# Nanobody variants against the phage tail tube protein GTA-gp10

The target was the phage tail tube protein GTA-gp10 from Bacillota.

Target sequence: MKNSIPFELFDKNQYLYFDIQRLSELERVTGKSIINIANLEVGVNFCLLGLQIGLKHHHHKATLEFYAEKIEKYLEEGGSINEIGILIAKAIAATGIYGKDAKKRALAKDETEEIQDKEEKNEKQETE

Starting nanobody, numbered sequentially along the chain: QVQLVESGGGMVQPGGSLRLSCAASGFTFSSYAMSWVRRAPGKGPEWVSVISSSGRKTSYADSVEGRFTISRDNAKNTLYLQMNSLKPEDTALYYCARTLYDDVPLFSYWGQGTQVTVSS

Here is the predicted structure of the unmutated complex.
Amino acid sequence: MKNSIPFELFDKNQYLYFDIQRLSELERVTGKSIINIANLEVGVNFCLLGLQIGLKHHHHKATLEFYAEKIEKYLEEGGSINEIGILIAKAIAATGIYGKDAKKRALAKDETEEIQDKEEKNEKQETE
Amino acid sequence: QVQLVESGGGMVQPGGSLRLSCAASGFTFSSYAMSWVRRAPGKGPEWVSVISSSGRKTSYADSVEGRFTISRDNAKNTLYLQMNSLKPEDTALYYCARTLYDDVPLFSYWGQGTQVTVSS
Repeated sequence: MKNSIPFELFDKNQYLYFDIQRLSELERVTGKSIINIANLEVGVNFCLLGLQIGLKHHHHKATLEFYAEKIEKYLEEGGSINEIGILIAKAIAATGIYGKDAKKRALAKDETEEIQDKEEKNEKQETE
Repeated sequence: QVQLVESGGGMVQPGGSLRLSCAASGFTFSSYAMSWVRRAPGKGPEWVSVISSSGRKTSYADSVEGRFTISRDNAKNTLYLQMNSLKPEDTALYYCARTLYDDVPLFSYWGQGTQVTVSS
């Protein structure tokens, strides 16, 4: 899917996706402009709403309670709420709302985490 | 209370230089990546540059790479942007922004901005 971010923290073969219509829906349910969402504290409610809207193509009838249960299970398995927020944030930036360079950075496979230079440290290479 | 206060803007001619500063308070500055974001008149926000919490990793928008240098002083809770070879298209209100997650262009707080005007 073009301009989507893989999201496999709950299930395999899923992705987060936003377009202008979904961003408008996010503005409506949060009561804030998407440009001003950067002044929100990103917490559980942001993750619930972001998942409901950003995964709508996988779970078109999902309620917030459905995602609350998924998050609870993920946390019980040692997952991090921040990891969910990061993926939603990348999916929002992938729309281009913060400019083309932010979009490009959000869509890049992120080697800037210093896992680059792959064969030096004995990278456990998987087949692409 | 998170506060970010930008300064150092002004008017310069094309080819000129400016150094922006951002004073941070109300949070542990050294724990967060920081960004510069700009907004030209009548335009939406445009990410300019990001620096990791330690200061060791930096990244730039293509339009400013080679001309701008982001830096930070964690002992002084201050973020900087050195802008060289300024062009009229760099005219904008420049914001210091706390980046919510390393290397992700989503910002949790930003200040009121400092105006940079590049004109002949």

All structures and rankings were computed, and none was checked by experiment.

Round 1. L106F ranked better than the starting design and became the template for further substitution. In the binder's CDR3 loop, Leu106 had rested against target Ala89 and Tyr98. Phe106 kept these contacts and also reached target Leu40, Phe46 and Ile92. The larger aromatic side chain probably filled this hydrophobic patch more completely.

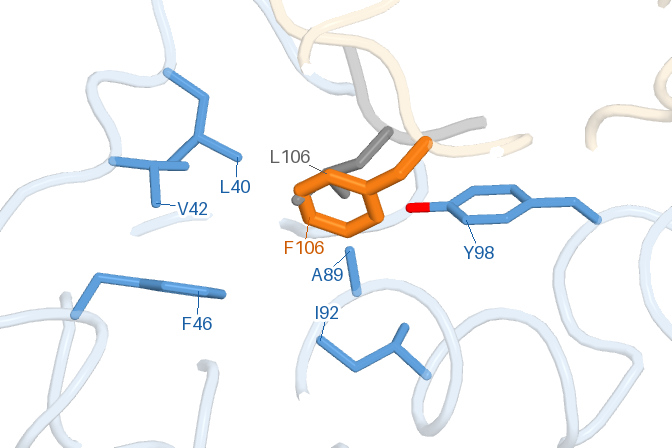
L106F among target Leu40, Phe46, Ala89, Ile92 and Tyr98, with the old side chain in gray, the new one in orange and target residues in blue. In every panel, a dashed line is a polar contact in that particular model; the text counts only contacts that most of the models share.

Round 2. Y101Q ranked far lower than the template and was dropped. Tyr101 in CDR3 had lain along a target helix, touching Asn82, Gly85, Ile86 and Ala89. The glutamine variant could not be placed reliably, so its contacts were unknown. A flexible amide may be a poor replacement for a broad ring on this largely nonpolar surface.

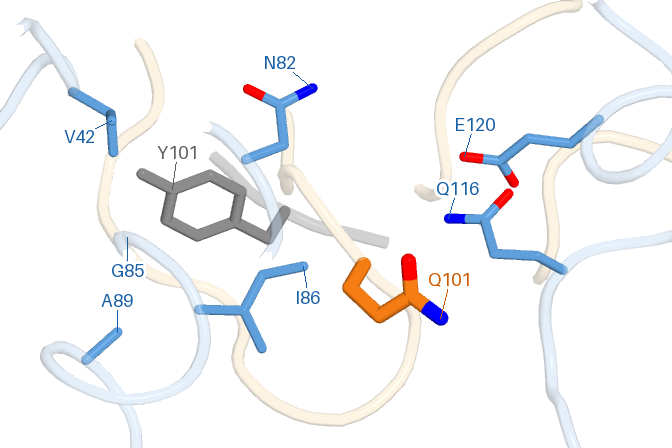
Y101Q with target Asn82, Gly85, Ile86 and Ala89.

Round 3. The predicted effect of D102N was strongly negative, and the template was retained. Asp102 in CDR3 had only grazed target Glu114, yet replacing it with a neutral residue of similar shape left no dependable model of the complex. That faint contact did not explain the loss.

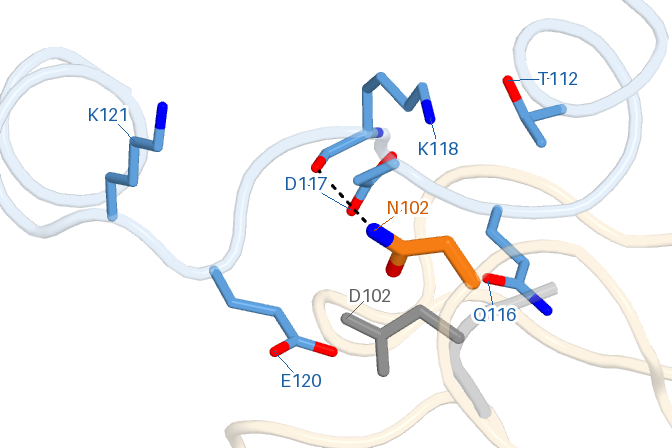
D102N near target Gln116, Asp117, Lys118 and Lys121.

Round 4. G55A left the ranking essentially unchanged and was not carried forward. Neither glycine nor alanine at this CDR2 position made a persistent contact with the target. The binder shifted in the model, but the added methyl group appeared to be tolerated.

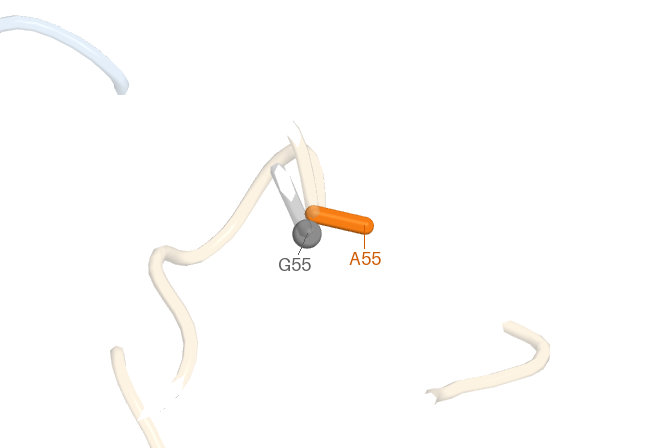
G55A, with no target residue close enough to be drawn.

Round 5. S59V ranked worse, so serine stayed. Ser59 in CDR2 had formed a hydrogen bond with target Arg105, whereas valine, lacking a hydroxyl, merely leaned against it. The binder also moved, losing the packing of its Asp62 on target Asp101 and of its Val104 on target Ala89. The hydrogen bond may have helped to hold the binder in position.

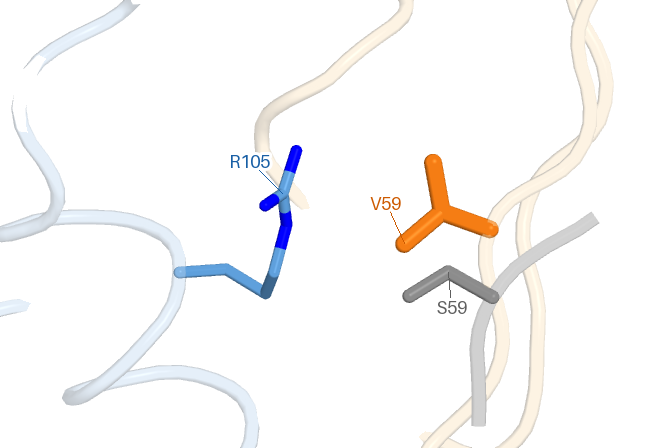
S59V beside target Arg105.

Round 6. D103Y was predicted to diminish binding sharply and was rejected. In the template, Asp103 of CDR3 formed a salt bridge with target Arg105; the tyrosine variant gave no trustworthy binding arrangement. Lost charge, added bulk or an altered loop shape could each have contributed.

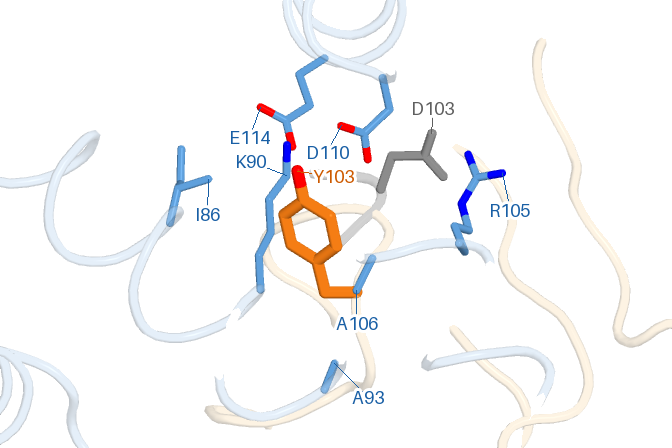
D103Y laid onto the template's pose, with target Lys90, Ala93, Arg105 and Glu114.

Round 7. T99N ranked higher, making T99N+L106F the template. Neither threonine nor asparagine at this CDR3 position touched the target consistently. However, the binder settled differently: its Ser54 gained hydrogen bonds to target Asp117, including through the backbone, and its Trp110 came against target Tyr98. The benefit was therefore probably indirect, perhaps arising from the conformation of CDR3.

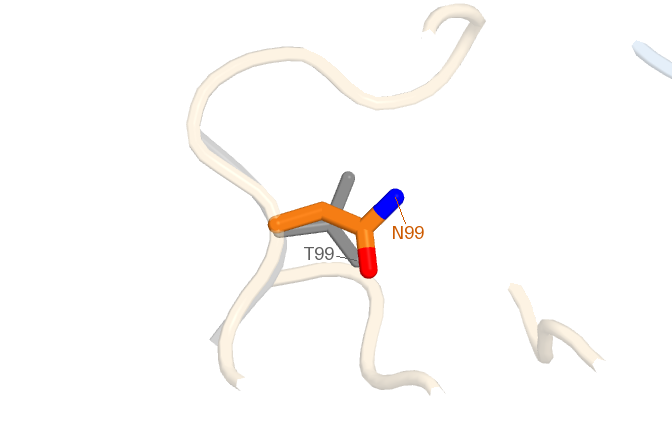
T99N, with no target residue near enough to appear.

Round 8. With S108Y the design ranked far worse, and the substitution was discarded. Ser108 in CDR3 had lightly brushed target Ile37, Ala38, Asn39 and Leu40. No reliable placement emerged with tyrosine, possibly because there was too little room for a large ring beside this stretch of the target.

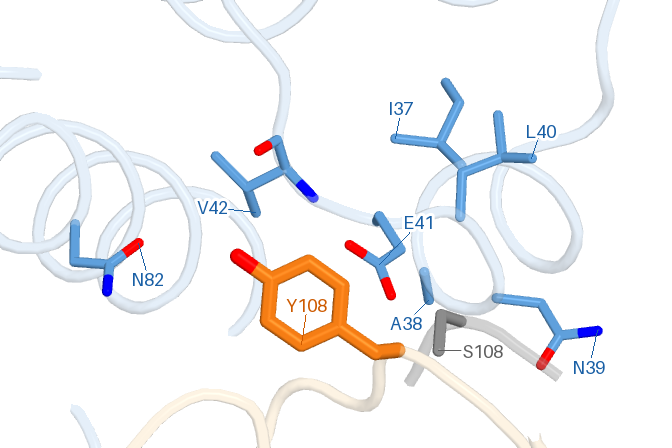
S108Y alongside target Ile37, Ala38, Asn39 and Leu40.

Round 9. S53Y ranked level with the template and was not adopted. Ser53 in CDR2 had scarcely reached target Asp117, while tyrosine packed against both Asp117 and Glu120. In the shifted complex, binder Asp103 formed a salt bridge with target Arg105 and binder Trp110 met target Ile37, but binder Ser54 lost its backbone hydrogen bond to target Asp117. The gains and the loss may have cancelled out.

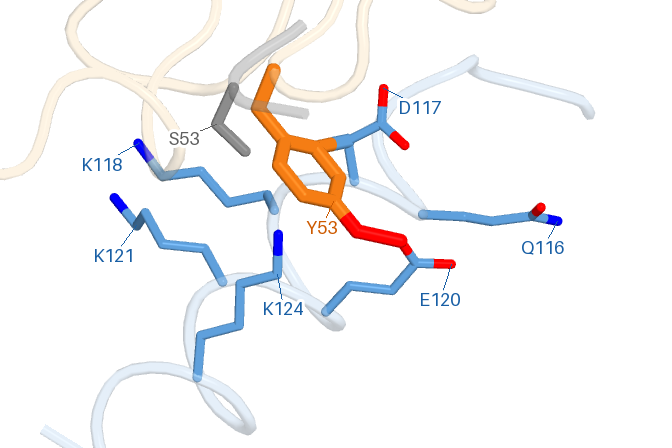
S53Y with target Asp117, Glu120 and Lys121.

Round 10. The predicted effect of K57R was neutral, and lysine was kept. Lys57 in CDR2 had lain against target Glu114, whereas arginine, although also positive, found no lasting partner. The binder moved, and its Ser52 and Ser54 lost hydrogen bonds to target Asp117. The contacts did not explain why the ranking held.

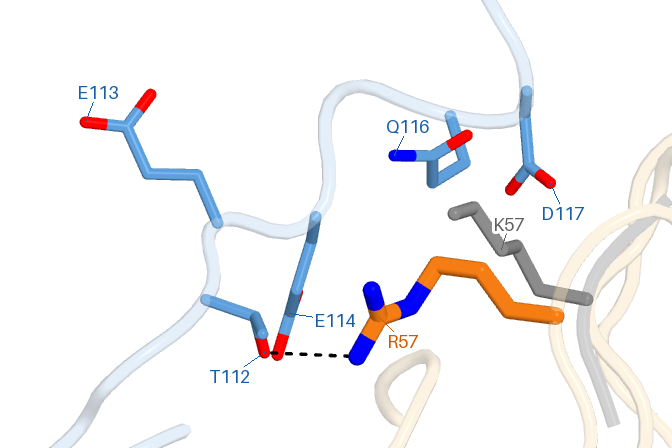
K57R near target Glu113, Glu114 and Asp117.

Round 11. Y101F ranked lower and was set aside. Binder Tyr101 had covered target Gly85, Ile86 and Ala89; phenylalanine kept only Ile86 and Ala89. As the binder shifted, its Trp47 lost contact with target Ala102 and Arg105, and its Ser52 lost a hydrogen bond to target Asp117, although its Asp103 gained the salt bridge to Arg105. The ring alone seemed insufficient, and the hydroxyl may have influenced how the binder sat.

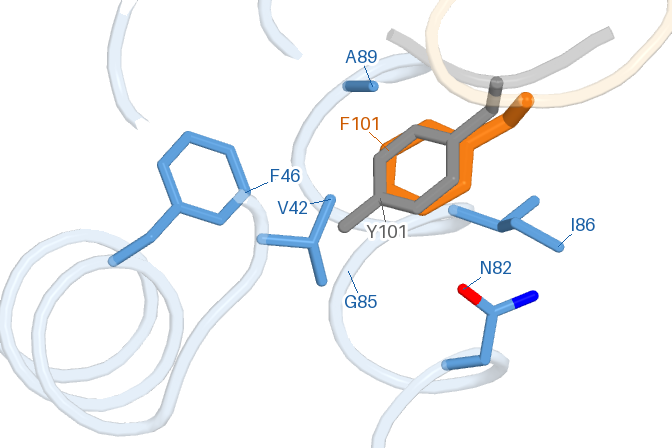
Y101F with target Gly85, Ile86 and Ala89.

Round 12. Y101E had a negative predicted effect, leaving the template unchanged. Glutamate formed a hydrogen bond with target Asn82 and still touched Ile86, but gave up tyrosine's contacts with Gly85 and Ala89. Elsewhere, binder Tyr95 and Trp110 reached target Ile37 and binder Pro105 reached target Ala106, while binder Phe106 parted from target Tyr98. The new contacts apparently did not make up for the lost aromatic packing.

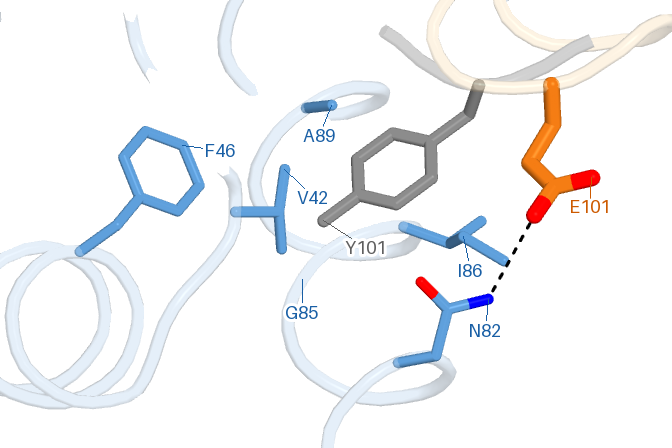
Y101E with target Asn82, Gly85, Ile86 and Ala89.

Round 13. D103G ranked much lower and was not kept. In this template, binder Asp103 made only glancing contact with target Ile115, yet the glycine variant could not be positioned with confidence. The salt bridge seen in round 6 therefore could not by itself account for both results at this position. Aspartate may instead have supported a CDR3 shape that neither flexible glycine nor bulky tyrosine preserved.

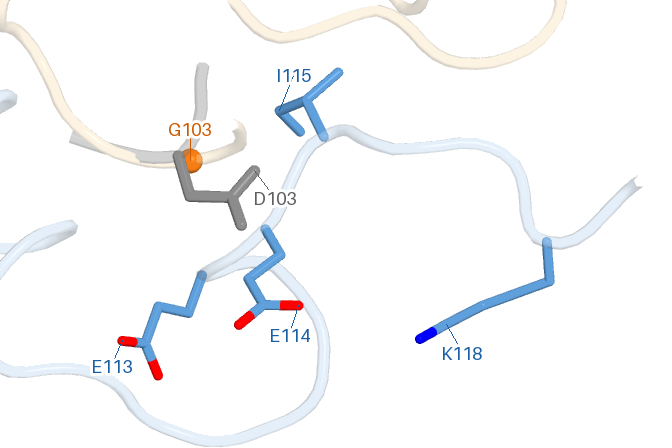
D103G near target Glu114, Ile115 and Lys118.

Round 14. F106I was predicted to diminish binding, so phenylalanine remained. Isoleucine kept the contacts with target Ala89, Ile92 and Tyr98 and added Ala93, but lost Leu40 and Phe46. The binder shifted: its Tyr101 met target Val42 and its Asp103 paired with target Arg105, while its Ser54 lost the backbone hydrogen bond to target Asp117. Like leucine, isoleucine seemed too short to span the hydrophobic patch.

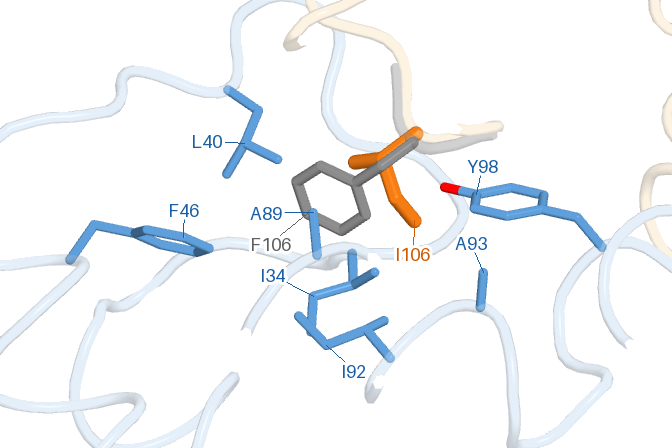
F106I among target Leu40, Phe46, Ala89, Ile92, Ala93 and Tyr98.

Round 15. L100V was predicted to boost binding and entered the template. Both leucine and valine at this CDR3 position packed against target Val42, and the only new contact was between binder Lys57 and target Ile115. The shorter, beta-branched side chain may have seated the loop more favorably, although the local contacts did not show why.

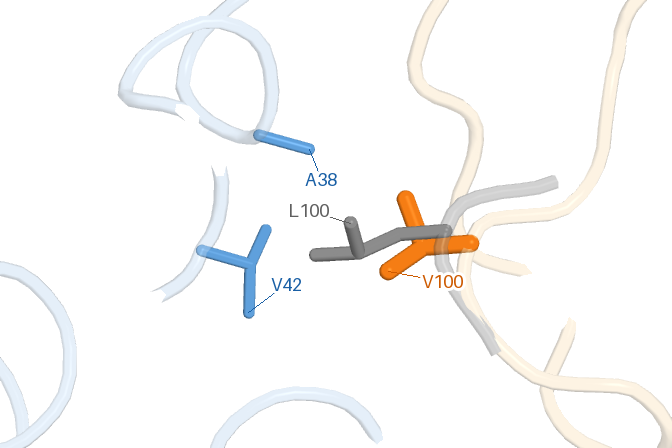
L100V beside target Ala38 and Val42.

Round 16. F107G ranked far worse than the updated template and was rejected. Phe107 in CDR3 had packed against target Tyr98, and the glycine variant yielded no credible model of the complex. Removing the ring probably cost that aromatic contact and may also have loosened the loop.

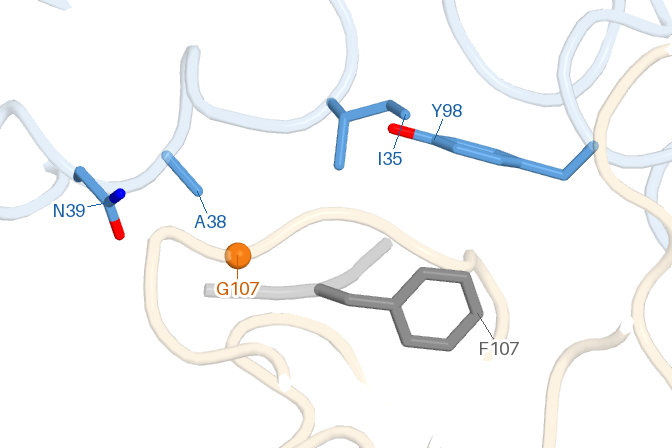
F107G laid onto the template's pose, with target Ile35, Ala38, Asn39 and Tyr98.

The best design overall was T99N+L100V+L106F. It ranked far better than the starting nanobody, and its interface was predicted with moderate confidence.

Final sequence: QVQLVESGGGMVQPGGSLRLSCAASGFTFSSYAMSWVRRAPGKGPEWVSVISSSGRKTSYADSVEGRFTISRDNAKNTLYLQMNSLKPEDTALYYCARNVYDDVPFFSYWGQGTQVTVSS

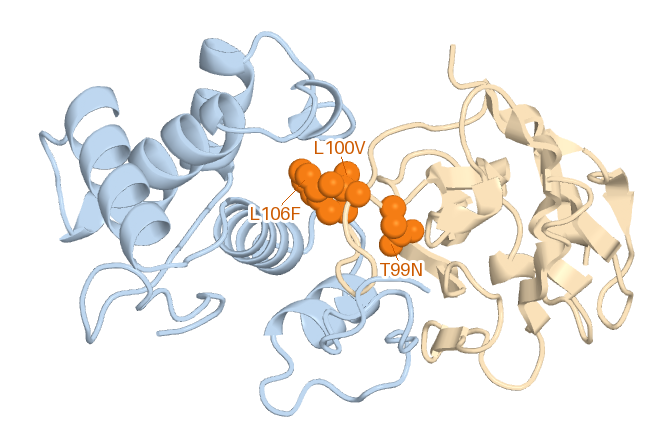
The whole final complex, with the target in pale blue, the binder in pale orange and the side chains of T99N+L100V+L106F as orange spheres.

The predictions favored a binder whose CDR3 covered the target's nonpolar surface with aromatic and compact hydrophobic side chains. At binder position 106, phenylalanine reached target Phe46 as well as Ala89 and Ile92, and outranked both aliphatic alternatives. At 101, tyrosine lay against target Val42, Gly85, Ile86 and Ala89, and outranked phenylalanine, glutamate and glutamine. Phenylalanine was preferred to glycine at 107, against target Tyr98, and valine to leucine at 100, against target Val42. Asparagine was preferred to threonine at 99 despite making no steady contact. Binder Val104 and Pro105 extended the packing to target Lys90, Ala93 and Ala102, but were not varied.

Around this core, the models favored polar partners for the target's charged residues, notably a hydroxyl at binder position 59 for target Arg105. In the final model, binder Ser52 and Ser54 formed hydrogen bonds with target Asp117, and binder Arg56 formed salt bridges with target Asp117 and Glu119. The binder's framework also took part: Pro45 and Trp110 packed against target Tyr98, Trp47 formed a backbone hydrogen bond with it, and Asp62 paired with target Lys104. Of these surrounding positions, only 59 was tested by substitution.

The predictions disfavored smaller side chains in place of the binder's aromatics at 101, 106 and 107, valine at 59 and a bulky ring at 108. They also favored keeping aspartate at 102 and 103, even where those residues made little contact with the target.